Q: The target is an ASCH domain-containing protein, with this sequence: MNEIFFPSQYKKALVTGAKNTTIRIGNERGKYAIGKTYSAKSYTGRDWNLRVKILKITQTTLGGLLQYGIPKRSIETIQKKENIALNEKVELVRFETQSS

The starting binder is a nanobody, with this sequence: EVQLVESGGGLVQPGGSLRLSCAASGFTFSDYLMSWVRQAPGKGLEWIGRIDLLGSADYNPSLKSLVTISRDNSKNTLYLQMNSLRAEDTATYYCAREGLYFNGRDKSWDFAIDYWGQGTTVTVSS

Here is the predicted structure of the unmutated complex.
Amino acid sequence: MNEIFFPSQYKKALVTGAKNTTIRIGNERGKYAIGKTYSAKSYTGRDWNLRVKILKITQTTLGGLLQYGIPKRSIETIQKKENIALNEKVELVRFETQSS
Amino acid sequence: EVQLVESGGGLVQPGGSLRLSCAASGFTFSDYLMSWVRQAPGKGLEWIGRIDLLGSADYNPSLKSLVTISRDNSKNTLYLQMNSLRAEDTATYYCAREGLYFNGRDKSWDFAIDYWGQGTTVTVSS
Repeated sequence: MNEIFFPSQYKKALVTGAKNTTIRIGNERGKYAIGKTYSAKSYTGRDWNLRVKILKITQTTLGGLLQYGIPKRSIETIQKKENIALNEKVELVRFETQSS
Repeated sequence: EVQLVESGGGLVQPGGSLRLSCAASGFTFSDYLMSWVRQAPGKGLEWIGRIDLLGSADYNPSLKSLVTISRDNSKNTLYLQMNSLRAEDTATYYCAREGLYFNGRDKSWDFAIDYWGQGTTVTVSS
């Protein structure tokens, strides 16, 4: 897969670099490779002519995100919403937007 | 009530330096990622950078050489140090708090700004 999808409202945040991190859970883990560049598209399929390079993927648990600067309150919010245990496997994906 | 109050703006000579402060209240400051954003007159918003709970900061690559973000959790204060200022750095500078959002489309969780300060104006006069 050479594409990564985002909600349409994220375009500006991607362009400015404000959006550079995503937390992936369940079947969304394992989709991206460190060092690989992906074409960023909206979920509607619009090609923003943006490329996103994966800089780092941290394999950890939900509770383990605390050690990577994710707030405890955010971890608790994910736990409640997803109804998962703190030992559930997650990925912290860090990326940067590259202009073409 | 969440409040973010920026201060330290003003008139500065080209090549000068300035440190902006943001006083936070109404929430547990140490529990949140924080950002700085600016808006030059007649221009769109430009993200400057973000600092996490551990004090590690990420920056807009185009501004990285000009700025340093830091925080003092004991004082509930976020800082932006700016150096070697140019006329194009004239802008209103905003302190911002990052909140957590669920994207149900692909079951991902994303940070995005949920509260903004009123801003402090920096004028770099040639």

How does it sit on the target?

A: Every structure and binding effect here is computed rather than measured. Numbering runs sequentially along each chain, without an antibody scheme.

CDR3 supplies much of the interface. Its W109 lies between a target strand and helix, D110 pairs with target K19, and F111 rests against target I70, P71 and S74. CDR2 covers the target loop around G69, while its R50 reaches target A18 and N20 and its D58 forms a salt bridge with target R94. L33 of CDR1 touches target P71, and framework W47 lies along target T16, G17 and A18.

Q: What does the swap W109N do?

A: This CDR3 tryptophan packs against target I23, I25, T77, I78, K81 and E82. It also hydrogen bonds to E82 and, backbone to backbone, to I23. The mutant shows a large predicted loss against the starting design, which remains the running best. No reliable pose emerges, so new contacts are unknown. Asparagine is probably too small and polar to replace the indole ring.

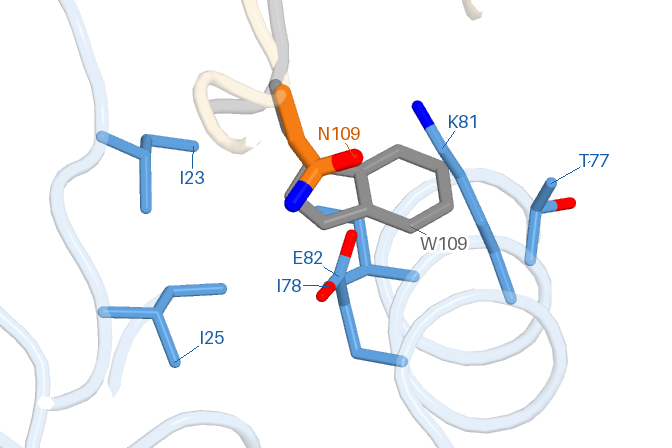
W109N is shown with the old side chain in gray, the new one in orange, and target I23, I25, T77, I78, K81 and E82 in blue. Throughout, dashed lines are the polar contacts of just the one model drawn; the discussion ignores those that don't recur across predictions.

Q: And W109Q?

A: Glutamine offers a longer amide in place of the same ring between target I23 and the helix bearing I78. It underperforms badly in silico, again without a dependable pose. The two mutants suggest that hydrogen-bonding groups cannot stand in for a broad nonpolar surface here.

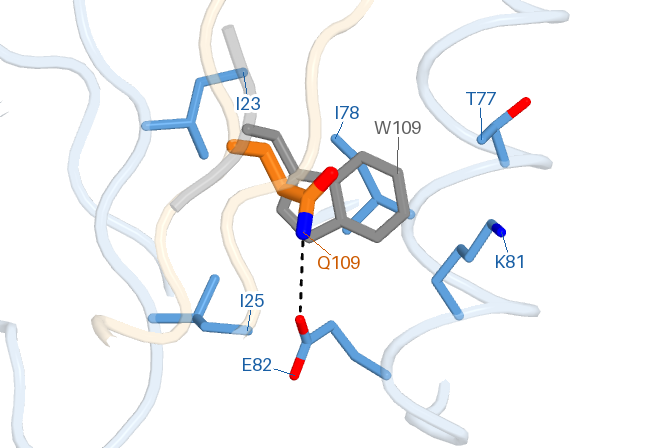
W109Q is shown among target I23, I25, T77, I78, K81 and E82.

Q: What about F102Y, also in CDR3?

A: Binder F102 leans on target K81. Adding a hydroxyl leaves the prediction about level, so phenylalanine stays. Tyrosine leans on the same lysine, and its hydroxyl apparently finds nothing useful to do.

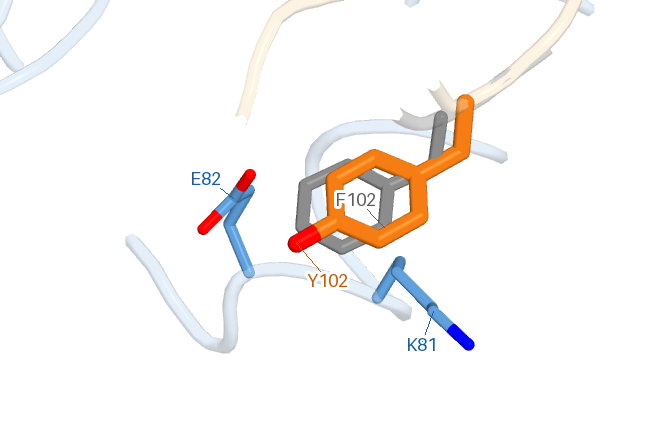
F102Y is shown beside target K81 and E82.

Q: How does K107R fare?

A: This CDR3 lysine only grazes target I23, I25, E28 and E82. The swap brings a predicted gain, and the mutant becomes the running best. Arginine forms a salt bridge with target E82. Since the charge is unchanged, the likely advantage is the reach and shape of the guanidinium group, which pairs well with a carboxylate.

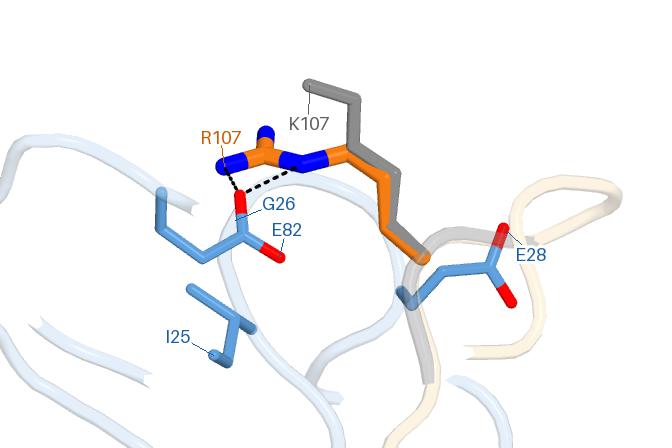
K107R is shown with target I25, G26, E28 and E82.

Q: With K107R in place, what does F102Y do?

A: Binder F102 still rests against target K81. The mutant roughly ties the running best in silico and is not kept. Here tyrosine merely brushes target E82, which suggests that the ring's contact with the lysine counts for little.

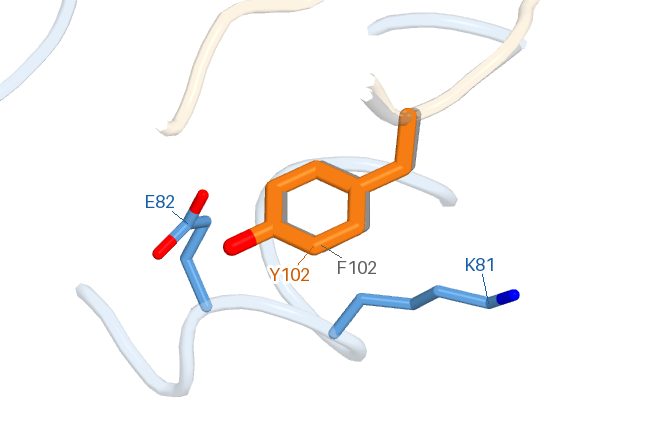
F102Y is shown in the K107R background, near target K81 and E82.

Q: What happens with D52N in CDR2?

A: Binder D52 sits against target G69. There is no appreciable predicted change, and aspartate stays. Asparagine makes the same contact, so shape may matter more than charge beside this glycine.

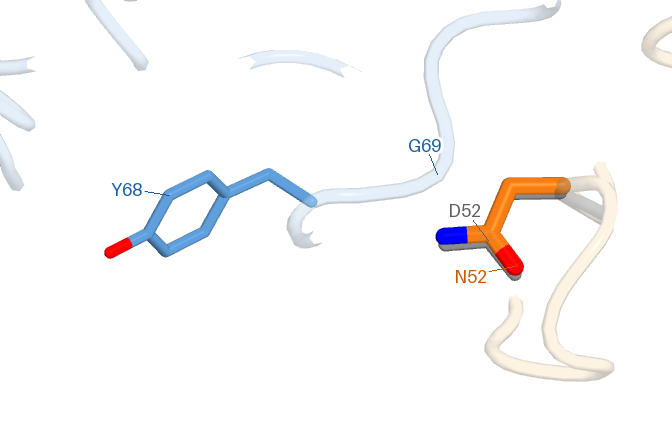
D52N is shown next to target Y68 and G69.

Q: And R50I?

A: This CDR2 arginine hydrogen bonds to target N20 and to the backbone of target A18. The predicted loss is large, and the running best stands. The complex cannot be modelled with confidence. Isoleucine's short hydrocarbon side chain can donate neither bond, which plausibly removes an anchor on this target loop.

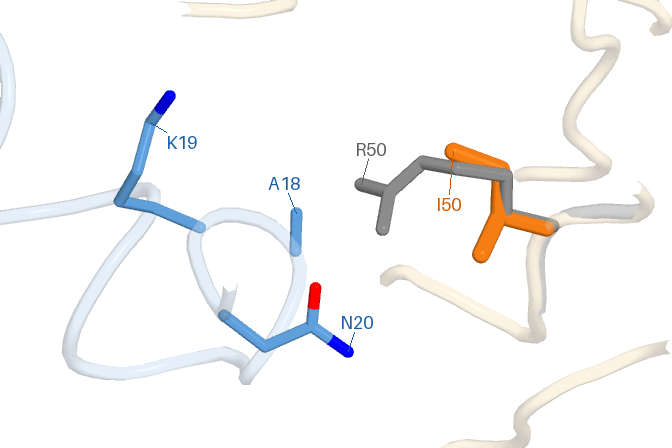
R50I is laid onto the earlier design's pose, with target A18, K19 and N20.

Q: What does A112L do?

A: This CDR3 alanine has no consistent contact with the target. The mutant outperforms the running best by a wide margin in silico, so A112L is carried forward with K107R. Leucine packs against target Y10, and binder W47 gains a backbone-to-backbone hydrogen bond with target T16. The larger side chain probably fills unused space beside the aromatic ring, and may help the framework settle against the target.

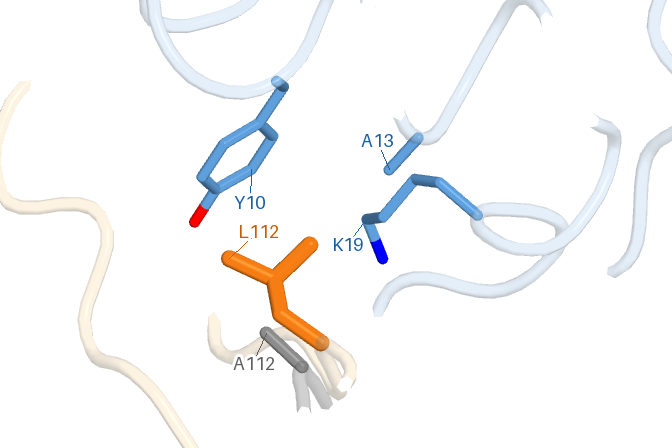
A112L is shown with target Y10, A13 and K19.

Q: What if position 107 changes again, with R107H?

A: Binder R107 lies against target E82 and forms a salt bridge with it. Histidine comes out about even in the prediction, so arginine is retained. The new side chain hydrogen bonds to target E82, while binder D106 stops packing against target Y43. Arginine and histidine both engage the glutamate that lysine only skims, so a well-placed polar contact may matter more than a full positive charge.

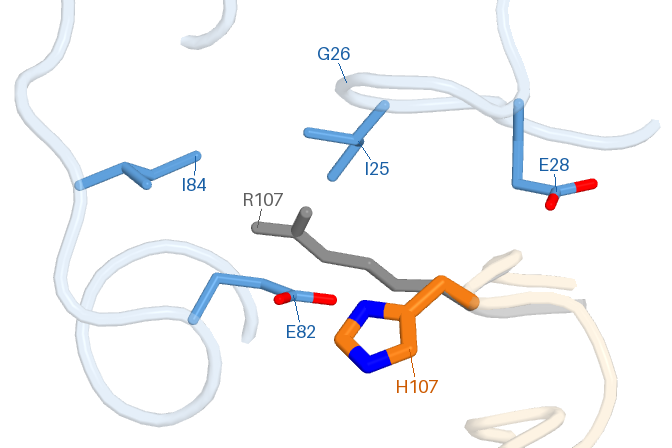
R107H is shown with target I25, G26, E28, E82 and I84.

Q: How about L53V in CDR2?

A: Binder L53 rests on target P71. Valine gives a predicted gain and joins K107R and A112L in the running best. It keeps the proline contact, packs against target G69 and forms a backbone-to-backbone hydrogen bond with that glycine. Neighbouring binder L54 also picks up target Q67. The shorter side chain seems to let the two loops draw close enough for their backbones to pair.

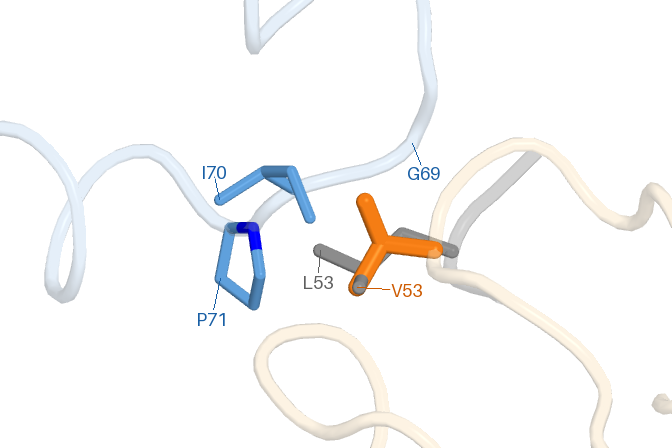
L53V is shown against target G69, I70 and P71.

Q: What comes of L100F?

A: This CDR3 leucine lies along a target helix, touching S74, T77 and I78. The prediction hardly moves, and leucine stays. Phenylalanine contacts target I23, S74 and I78 but gives up T77, and binder F111 loses its contact with target S74. The added bulk appears to redistribute packing without improving it.

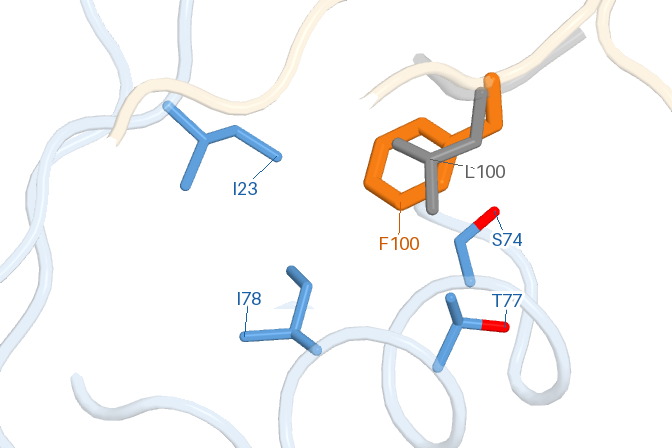
L100F is shown with target I23, S74, T77 and I78.

Q: And F102D?

A: This puts a negative charge where the binder's ring meets target K81. The mutant performs much like the running best in silico and is set aside. Aspartate makes only glancing contact with the lysine, and binder D106 loses its salt bridge with target R24. An opposite charge nearby does not guarantee an ion pair, and the ring itself looks dispensable.

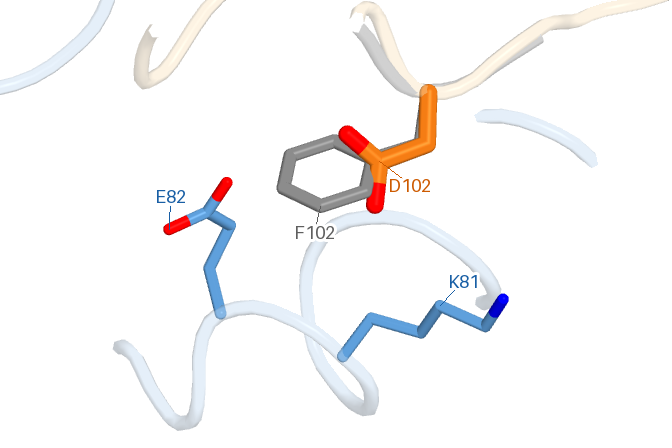
F102D is shown near target K81 and E82.

Q: What does R50F do?

A: An aromatic ring replaces the arginine that hydrogen bonds to target A18 and N20. The result is a predicted loss, so arginine stays. Phenylalanine scarcely reaches target N20 and T21. Elsewhere, binder D58 gains packing against target R94, and binder F111 loses target S74. Neither hydrophobic replacement supplies arginine's hydrogen bonds, which probably explains why both underperform.

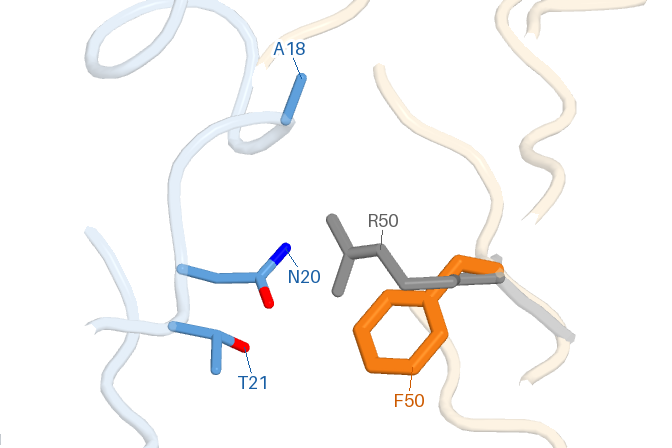
R50F is shown with target A18, N20 and T21.

Q: How does D52N behave now that valine is next door?

A: Binder D52 still touches target G69. Once more the predicted outcome is essentially unchanged, and the swap is not adopted. Asparagine keeps that contact, so the charge seems unimportant in either background.

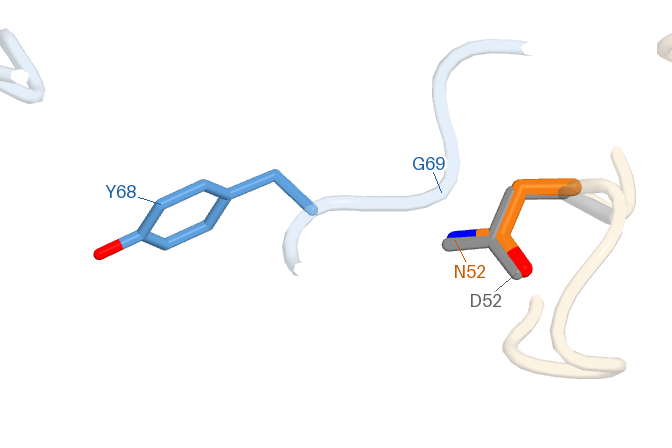
D52N is shown in the background containing L53V, beside target Y68 and G69.

Q: What about R105F?

A: This CDR3 arginine lies against target Y43. Neither a clear gain nor a clear loss is predicted, and the running best stands. Phenylalanine packs against target P7 as well as Y43, but binder F102 loses its packing with target K81, and binder D106 its salt bridge with target R24. The local addition may be offset by those changes along the loop.

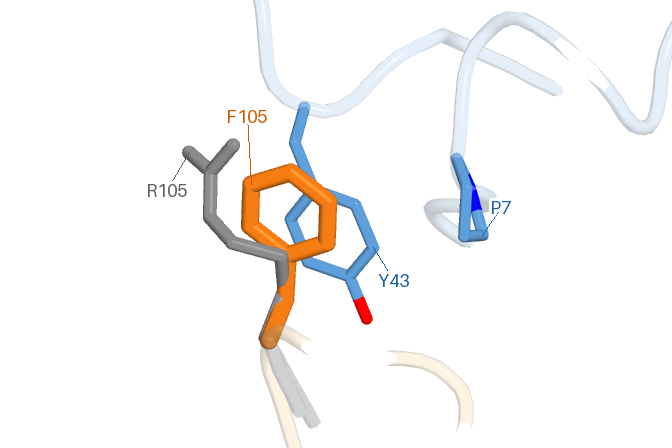
R105F is shown with target P7 and Y43.

Q: What happens with D106S?

A: This CDR3 aspartate has mixed surroundings. It forms a salt bridge with target R24 and both packs against and hydrogen bonds to target Y43, but it also presses against the like-charged target E28. Serine is about equal in silico and is not kept. It retains the hydrogen bond to Y43 and the contact with E28. Losing an attraction and a repulsion together may roughly cancel out.

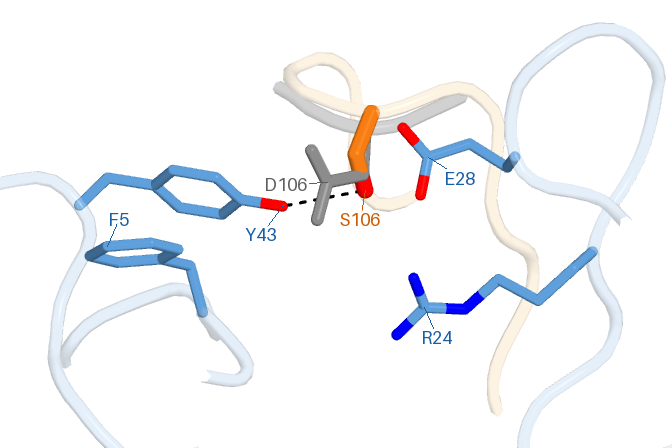
D106S is shown among target F5, R24, E28 and Y43.

Q: And D106N?

A: This neutralizes the same aspartate between target R24, E28 and Y43 while preserving its size. The prediction stays about the same, so aspartate remains. Asparagine hydrogen bonds to target E28 and Y43 and packs against E28, and binder Y32 gains a hydrogen bond to target R73. The new bonds and relieved repulsion may only make up for the missing salt bridge.

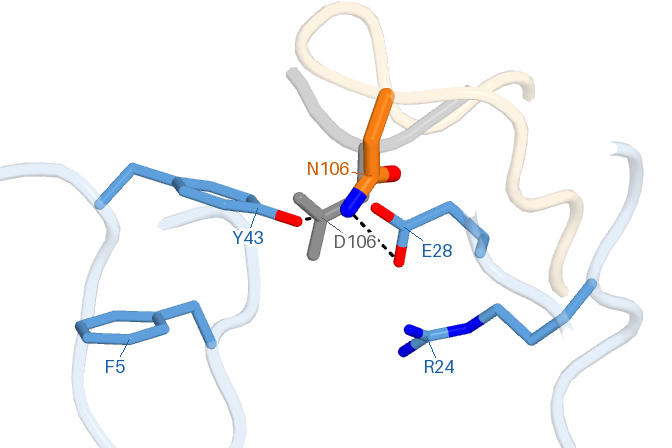
D106N is shown among target F5, R24, E28 and Y43.

Q: Which design is best overall?

A: L53V/K107R/A112L, which shows a large predicted gain over the start and has a confidently modelled interface. Its sequence is: EVQLVESGGGLVQPGGSLRLSCAASGFTFSDYLMSWVRQAPGKGLEWIGRIDVLGSADYNPSLKSLVTISRDNSKNTLYLQMNSLRAEDTATYYCAREGLYFNGRDRSWDFLIDYWGQGTTVTVSS

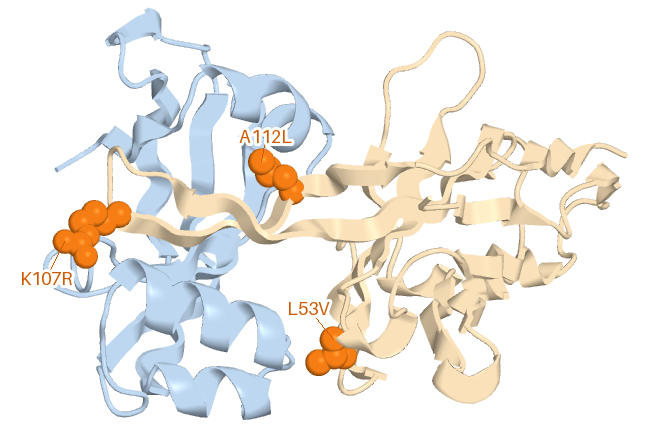
The whole final complex is shown with the target in pale blue, the binder in pale orange and the side chains of L53V/K107R/A112L as orange spheres.

Q: So what does this target want from a binder?

A: The predictions favor keeping two anchors: tryptophan at binder position 109, between target I23 and the helix bearing I78, and arginine at binder position 50, hydrogen bonding to target A18 and N20. Around them, they favor a hydrophobic side chain such as leucine at 112 against target Y10, a compact valine at 53 with its backbone paired to target G69, and arginine or histidine at 107 to engage target E82. Binder W47, D58, D110 and F111 also contact the target in both the starting and final models, though no mutant tests their importance.

Binder positions 52, 100, 102, 105 and 106 tolerate the swaps tried without a predicted gain, and a new contact there often comes with the loss of another. What the predictions argue against is putting a polar amide in place of the ring at 109, or a hydrophobic side chain in place of the hydrogen-bond donor at 50.